Side-chain changes in a minibinder against an EF-Tu-like domain

The starting design is a 63-residue helical minibinder that lies across the strands and loops of a mycobacterial translation elongation factor EFTu-like domain-containing protein. The structures here are models, and every effect on binding is predicted rather than measured.

Target: MFQLTVQDVFVIKGRGLVATGRVELGEVRVGDEVRINGARAVAVDAIELFRKKTEHAVAGENVGLLFTGLQRSDVSPGDVLSAGGTDLAAGGVEVRL

Starting design: SDKAAEFLLSLMKKKSKEHKDDPEKMIQLFISFKILINLFKKKKKKKKILDKELNKLFKPYIE

The predicted pose of the binder on its target:
């Protein structure tokens, strides 16, 4: 499960698109697939916290997510990046609680 | 506060000068400063000033 509402979007020359925001729900790891407004799926290629690269971010953290597979027109501030939820419960490994 | 924004502006200038010949560090710093500037979301005038200065300092790296 993962949810982040995009605050800012910019493109780093030679690297890709970065979307910034706070992790609102769950967690995200480098390599995870996320959906833009529940639709297009894209992999997270890197995660930046303040002054460090990380492989993992959790709820409450403010991050930048790097996407090499997106163009500037693919993401806007206010878009929701998400993973998990009903699809994880129906189609994947279900977390036993 | 006004002092937090002044400190951040000073830090952006200092770090961009310090690492100007290290593209990987400059990219990391740009992303980090963008994250910090977004914390000023409710102080739009301060955020706008910080965004403008950051974009100027890191212009060669951004599309």
């Amino acid at each position: 499960m993962f949810q982040l509402t995009v605050q800012d979007v910019f493109v780093i020359k030679g690297r890709g698109l970065v979307a910034t925001g706070r992790v609102e729900l769950g967690e995200v790891r480098v390599g995870d697939e996320v959906r833009i407004n529940g639709a297009r799926a894209v992999a997270v290629d890197a995660i930046e916290l303040f002054r460090k690269k990380t492989e993992h971010a959790v709820a409450g953290e403010n991050v930048g997510l790097l996407f090499t597979g997106l163009q500037r027109s693919d993401v806007s501030p206010g878009d929701v990046l998400s993973a998990g939820g009903t699809d994880l419960a129906a189609g994947g490994v279900e977390v036993r609680l | 506060s006004d002092k937090a924004a002044e400190f951040l502006l000073s830090l952006m200038k200092k770090k961009s000068k310090e690492h100007k010949d290290d593209p990987e560090k400059m990219i990391q710093l740009f992303i980090s400063f963008k994250i910090l500037i977004n914390l000023f979301k409710k102080k739009k005038k301060k955020k706008k000033i910080l965004d403008k200065e950051l974009n100027k300092l890191f212009k060669p790296y951004i599309e």

The binder's second helix makes most of the contacts. Its Ile27, Phe30 and Ile31 cover a hydrophobic patch formed by target Phe10, Ile12 and Val18, while its Glu24 and Lys34 form salt bridges with target Arg15 and Asp8. The binder's tail hydrogen bonds through its backbone to target Val11 and Lys13. Each design below alters the binder and is compared with the parent sequence, the best so far.

What does K34M/I35F/I62L/E63M do to the starting design? It comes out far behind in the prediction. The model cannot place it reliably, so its new contacts are unknown. Methionine cannot keep binder Lys34's salt bridge to target Asp8, and phenylalanine may crowd the spot where binder Ile35 meets target Asn62 and Val63.

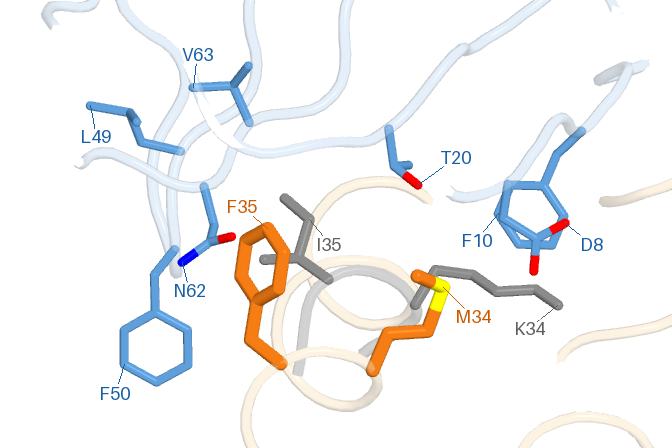
I35F and K34M near target Asp8, Phe10, Asn62 and Val63, with old side chains gray, new ones orange and target residues blue. In every panel, a dashed line is a polar contact in that particular model; a bond that most other predictions lack is treated as absent in the text.

How does E24D/F30V/N38R/I62S fare? It is computed to be highly unfavorable, and its position on the target is uncertain. Valine offers target Phe10 less surface than binder Phe30 does, and arginine replaces the binder asparagine that hydrogen bonds to target Thr20. Either could contribute.

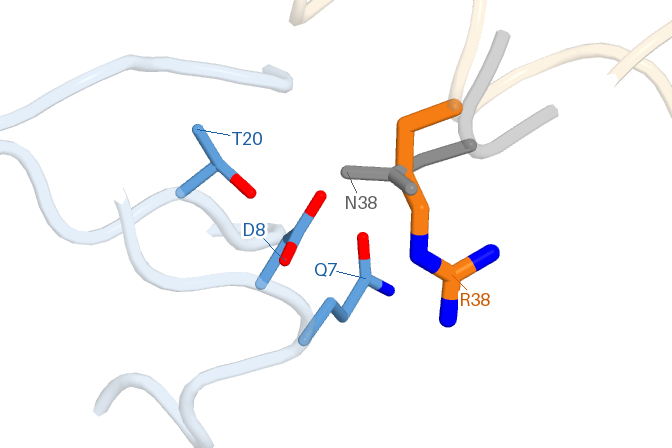
N38R beside target Gln7, Asp8 and Thr20.

What follows from L36Q/N38K/L39V/Y61W? The prediction puts it far behind. Binder Lys38 still meets target Gln7 but lacks the hydrogen bond to Thr20. Binder Gln36 sets a polar amide against target Phe50, probably a poorer partner than leucine, and binder Ser32 loses contact with that ring.

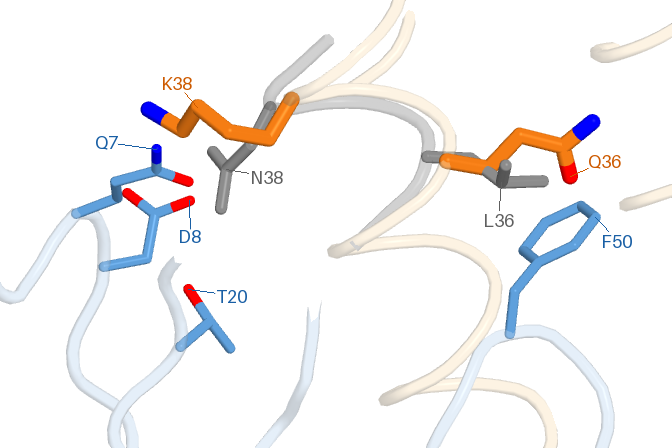
N38K and L36Q with target Gln7, Thr20 and Phe50.

Where does Q28E/K34Y/Y61W/I62D land? It falls well behind in the prediction, with no dependable placement. Tyrosine removes the binder charge that pairs with target Asp8, and binder Glu28 would bring a negative charge near target Glu48, so electrostatics may be involved.

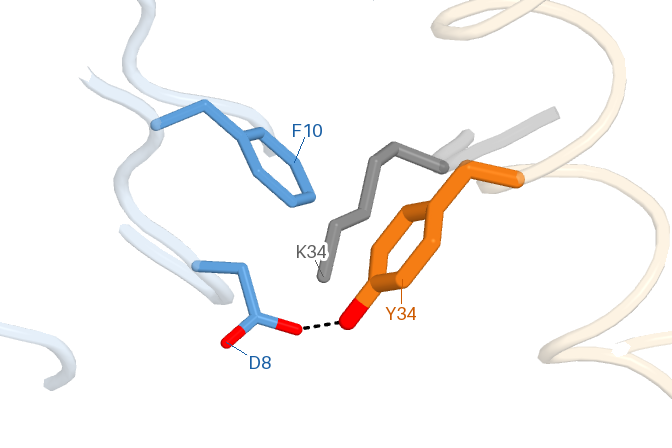
K34Y next to target Asp8 and Phe10.

What is the effect of S32V/L36A/L39Y/E63K? The computed effect is strongly unfavorable. Binder Val32 has no hydroxyl to continue serine's hydrogen bond to the target Arg51 backbone, and binder Ala36 no longer reaches target Phe50. New hydrogen bonds from binder Tyr39 to target Asn62 and from binder Asn38 to target Gln7 apparently do not compensate.

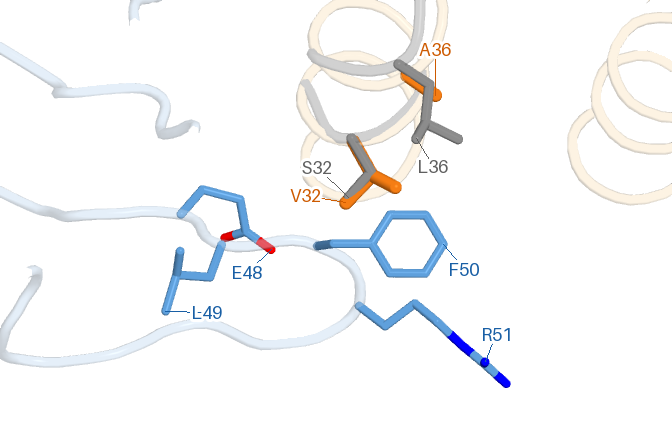
S32V and L36A near target Phe50 and Arg51.

How does E24S/I31V/I35V/P60I compare? It trails by a wide margin in the prediction. Binder Ser24 gives up the salt bridge to target Arg15, and the shorter binder Val31 loses target Val18. Binder Val35 keeps its neighbors and adds target Thr20, so the cost more plausibly lies with the lost contacts.

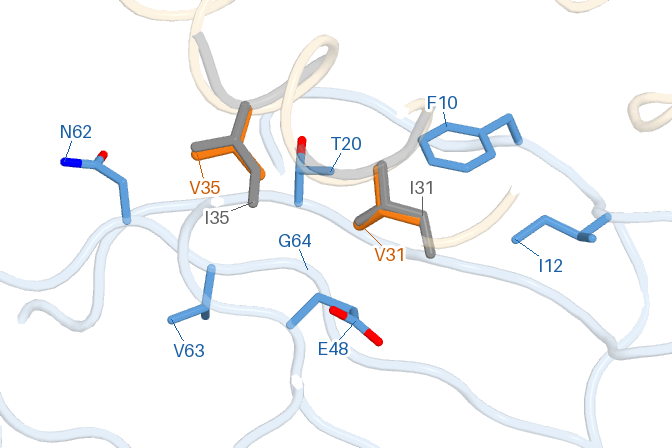
I31V and I35V among target Phe10, Thr20, Glu48, Asn62 and Val63.

What happens with K15Y/E24Y/Y61W/I62Q? It is computed to be very unfavorable. Binder Tyr15 replaces a like-charge encounter with target Arg51 by a hydrogen bond. However, binder Tyr24 cannot form the salt bridge to target Arg15, and binder Trp61 loses the backbone hydrogen bond to target Lys13, losses that may outweigh the gain.

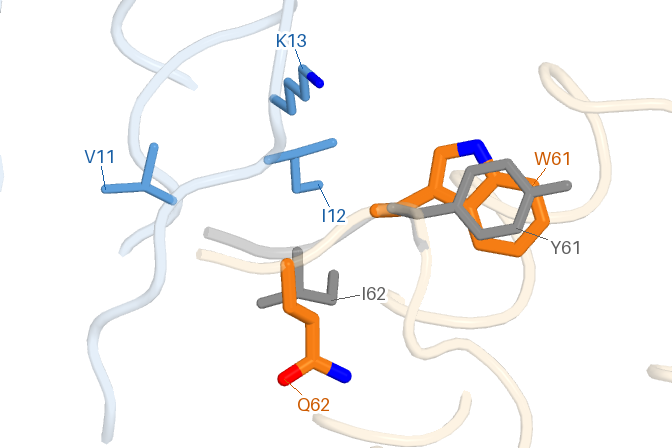
Y61W and I62Q alongside target Val11, Ile12 and Lys13.

How does I27W/Q28K/I35Y/E63W turn out? It comes out far behind in the prediction, and the model settles on no clear arrangement. Binder Ile27 rests against target Ile12 and Arg15, and binder Ile35 against target Asn62 and Val63. Large rings at both positions could keep the helix from seating.

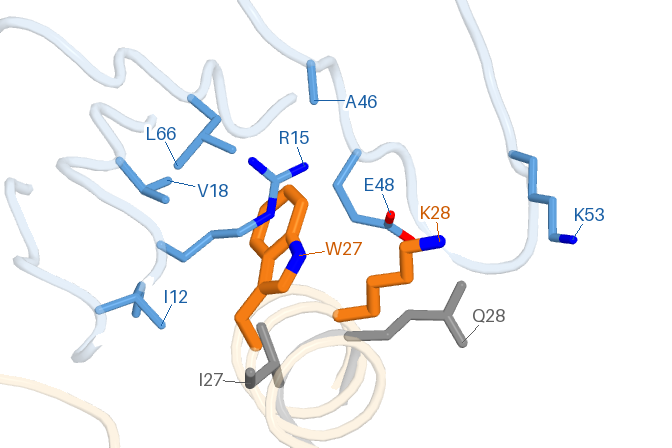
I27W and Q28K near target Ile12, Arg15, Glu48 and Lys53.

What about I27F/I35L/L36T/I62G? This design is also computed to be highly unfavorable, with an uncertain placement. It reshapes the binder side chains facing target Ile12, Val63 and Phe50 all at once. A poorer fit is plausible, but no reliable contacts show where.

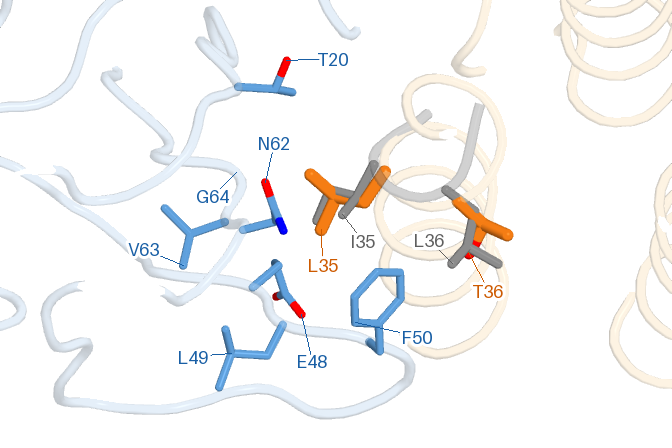
I35L and L36T with target Phe50, Asn62 and Val63.

What does K15N/E24G/N38S/L39P bring? It comes out behind in the prediction. Binder Gly24 drops the salt bridge to target Arg15, and binder Ser38 hydrogen bonds to target Gln7 instead of Thr20. Glycine and proline also tend to destabilize helices, which may offset relief from the repulsion between binder Lys15 and target Arg51.

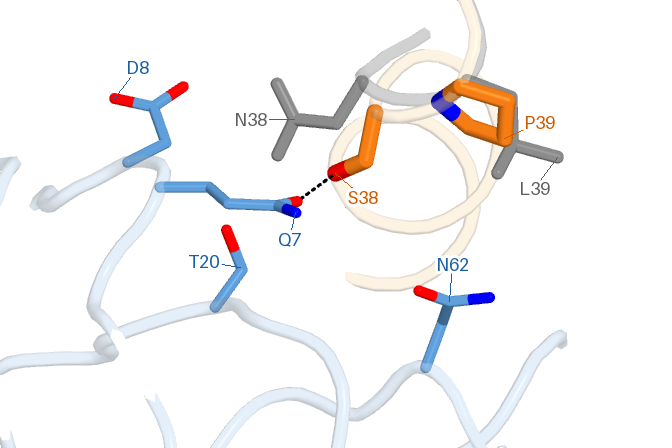
N38S and L39P near target Gln7, Thr20 and Asn62.

How does E24A/Q28N/I31E/N38Q do? The prediction leaves it far behind and cannot position it with confidence. Binder Glu31 would put a charge where isoleucine contacts target Phe10, Val18 and the similarly charged Glu48, a likely mismatch. Binder Ala24 also cannot pair with target Arg15.

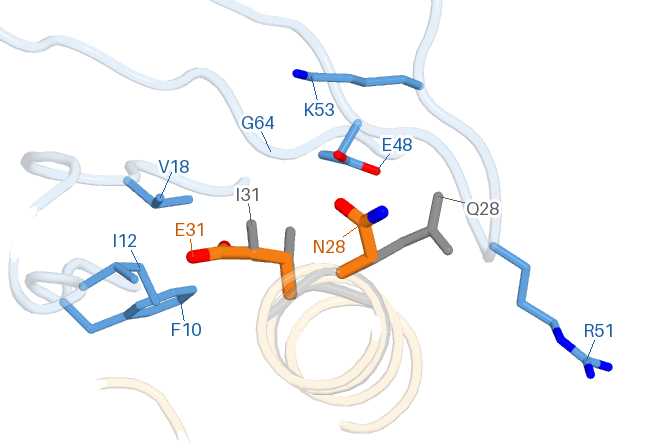
I31E and Q28N laid onto the parent's pose, near target Phe10, Val18, Glu48 and Arg51.

What results from F30Y/N38Y/K42N/P60K? It comes out ahead in the prediction and becomes the parent sequence, with all four changes carried forward. Binder Tyr30 keeps target Phe10 and also reaches Ile12, while binder Ile35 and Leu39 gain contact with target Thr20 and Asn62, respectively. Binder Tyr38 lies against target Gln7 without the old hydrogen bond to Thr20, and binder Lys60 loses the backbone bond to target Lys13. Broader packing may outweigh those losses, though no single change can be credited.

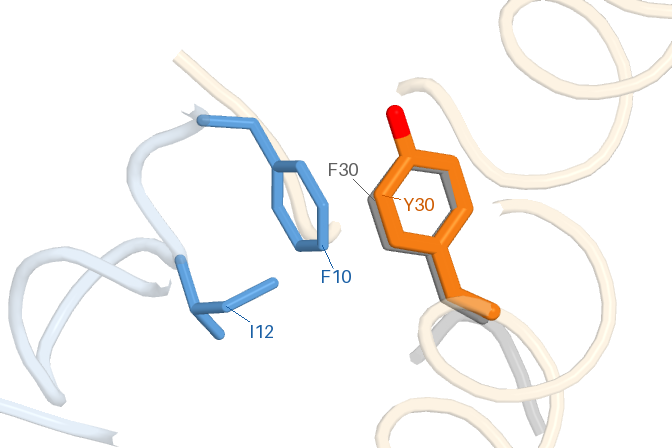
F30Y beside target Phe10 and Ile12.

How does Y30G/I31L/K60D/E63A compare with this parent? It is computed to be strongly unfavorable, and no trustworthy placement emerges. Glycine removes the binder ring covering target Phe10 and Ile12, while leucine reshapes the neighboring contact with target Val18. Together they probably weaken the hydrophobic center of the interface.

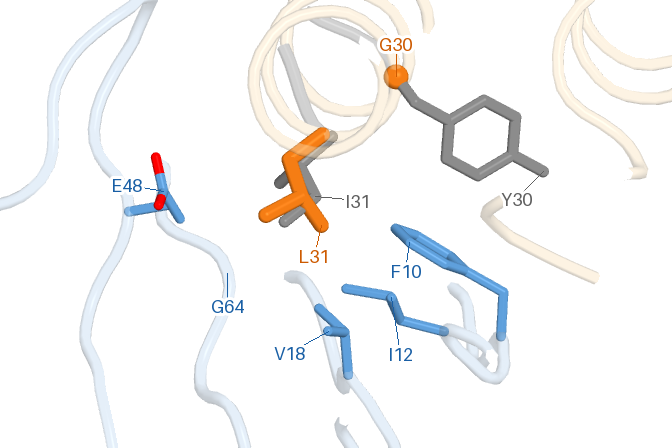
I31L and Y30G with target Phe10, Ile12 and Val18.

Where does I27V/Y30E/I35V/I62F stand? It sits far behind in the prediction, again without a reliable arrangement. Binder Glu30 would present a charge to target Phe10 and Ile12, and the two valines offer less nonpolar surface than the isoleucines they replace.

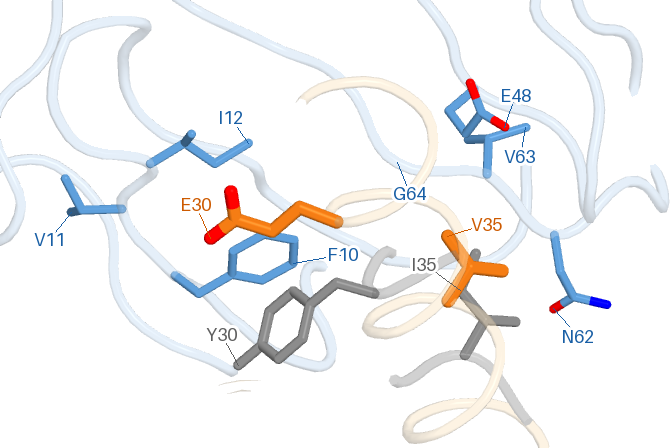
I35V and Y30E near target Phe10, Ile12, Asn62 and Val63.

What does Q28R/I35M/Y38F/K43F do? It comes out about level in the prediction, so the parent sequence stays. Binder Arg28 gains a salt bridge to target Glu48 and contact with Lys52. Binder Met35 loses target Asn62, and binder Phe38 only grazes target Gln7, so gains and losses may cancel.

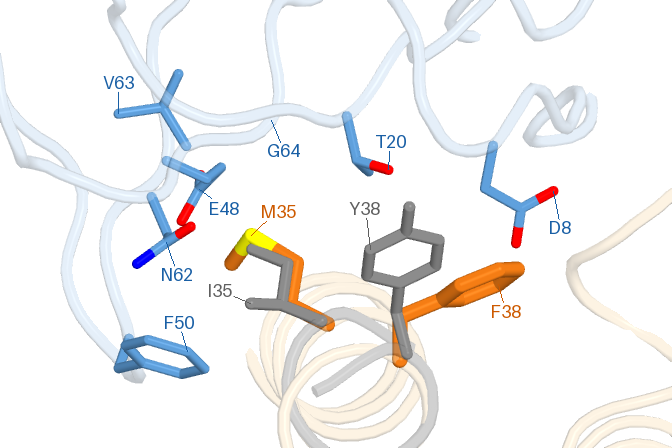
I35M and Y38F with target Asp8, Thr20, Phe50 and Val63.

How does I27V/Q28M/S32T/Y61N fare? It is computed to be very unfavorable. Binder Thr32 keeps the hydrogen bond to the target Arg51 backbone, but binder Val27 no longer reaches target Arg15, and binder Tyr30 loses target Ile12. Binder Lys15 is also back near target Arg51. Thinner packing and this repulsion may both contribute.

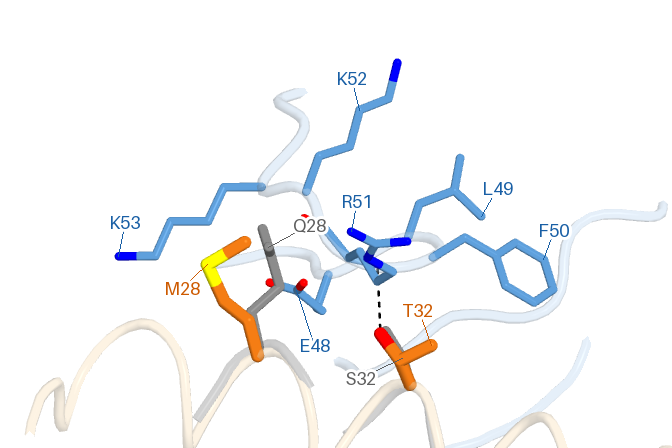
Q28M and S32T near target Phe50, Arg51 and Lys52.

What comes of K15E/Q28R/I35M/K44P? It is computed to be favorable, and all four changes pass into the new parent sequence. Binder Glu15, in the first helix, forms a salt bridge with target Arg51, and binder Arg28 forms another with target Glu48. Binder Met35 keeps target Thr20 and Val63, while binder Pro44 makes no lasting contact. Since Q28R and I35M also appear in the design that comes out level, the charge reversal at position 15 is a plausible source of the gain, but keeping binder Tyr38 or adding Pro44 could matter too.

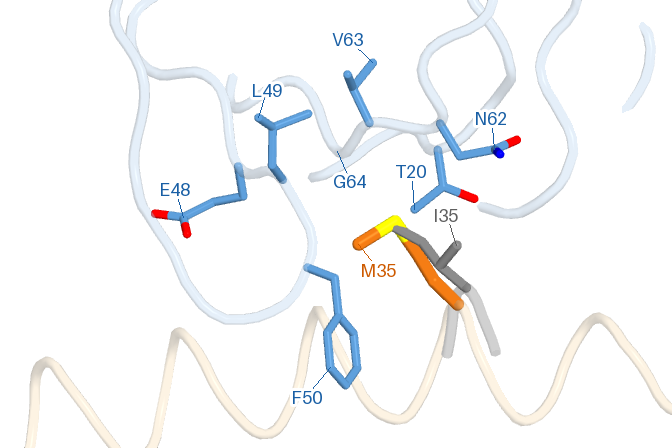
I35M among target Thr20, Phe50, Asn62 and Val63.

How does I27Y/L36V/Y38W/I62L measure up? It comes out behind in the prediction. Binder Tyr27 retains target Ile12 and Arg15, binder Val36 retains target Phe50, and binder Trp38 adds a hydrogen bond to the target Gln7 backbone and contact with Asp8. The contacts do not explain the decline.

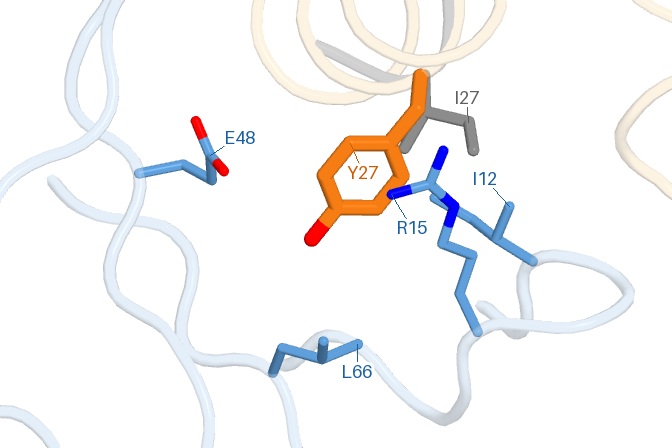
I27Y beside target Ile12 and Arg15.

What is the outcome of E24D/R28K/Y38S/E63Q? It falls far behind in the prediction. Binder Asp24 keeps the salt bridge to target Arg15, and binder Gln63 gains a backbone hydrogen bond to target Val11. However, binder Lys28 loses the salt bridge to target Glu48, binder Ser38 hardly reaches target Gln7, and binder Met35 loses target Thr20. Charge alone seems insufficient at position 28, where arginine's reach may matter.

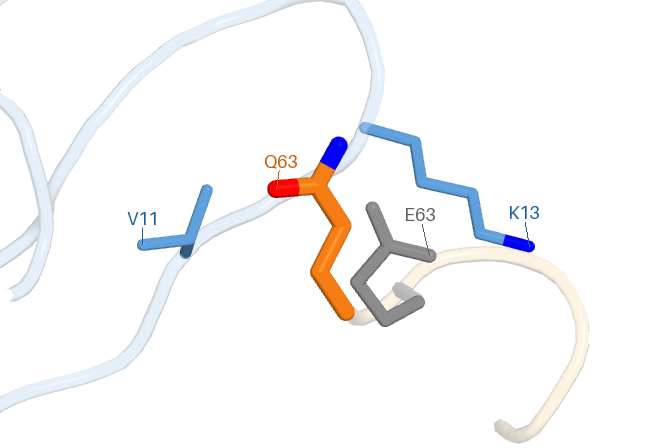
E63Q next to target Val11 and Lys13.

The best design overall is K15E/Q28R/F30Y/I35M/N38Y/K42N/K44P/P60K, which comes out ahead of the start in the prediction and has a confidently modeled interface.

Final design: SDKAAEFLLSLMKKESKEHKDDPEKMIRLYISFKMLIYLFKNKPKKKKILDKELNKLFKKYIE

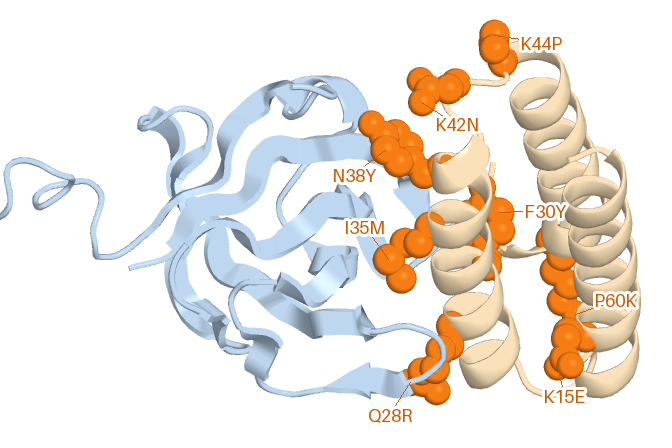
The final complex, with the target pale blue, the binder pale orange and side chains that differ from the start as orange spheres.

Because the changes come in groups, the preferences at single positions are inferences. The predictions favor a binder that covers target Phe10, Ile12 and Val18 with isoleucines at 27 and 31 and an aromatic ring at 30. Farther along the helix, they favor methionine or isoleucine at 35 against target Thr20 and Val63, leucine at 36 against Phe50, and tyrosine at 38 against Gln7. Around this center, they favor complementary charges: binder Glu15, Glu24, Arg28 and Lys34 opposite target Arg51, Arg15, Glu48 and Asp8, respectively. The best design also keeps hydrogen bonds from binder Ser32 to the target Arg51 backbone and from the binder Tyr61 backbone to target Lys13.

The predictions disfavor designs that shrink or charge binder positions 30 and 31, put bulky rings at 27 or 35, or give up the salt bridges to target Arg15 and Asp8. An added hydrogen bond elsewhere is no assurance of stronger predicted binding.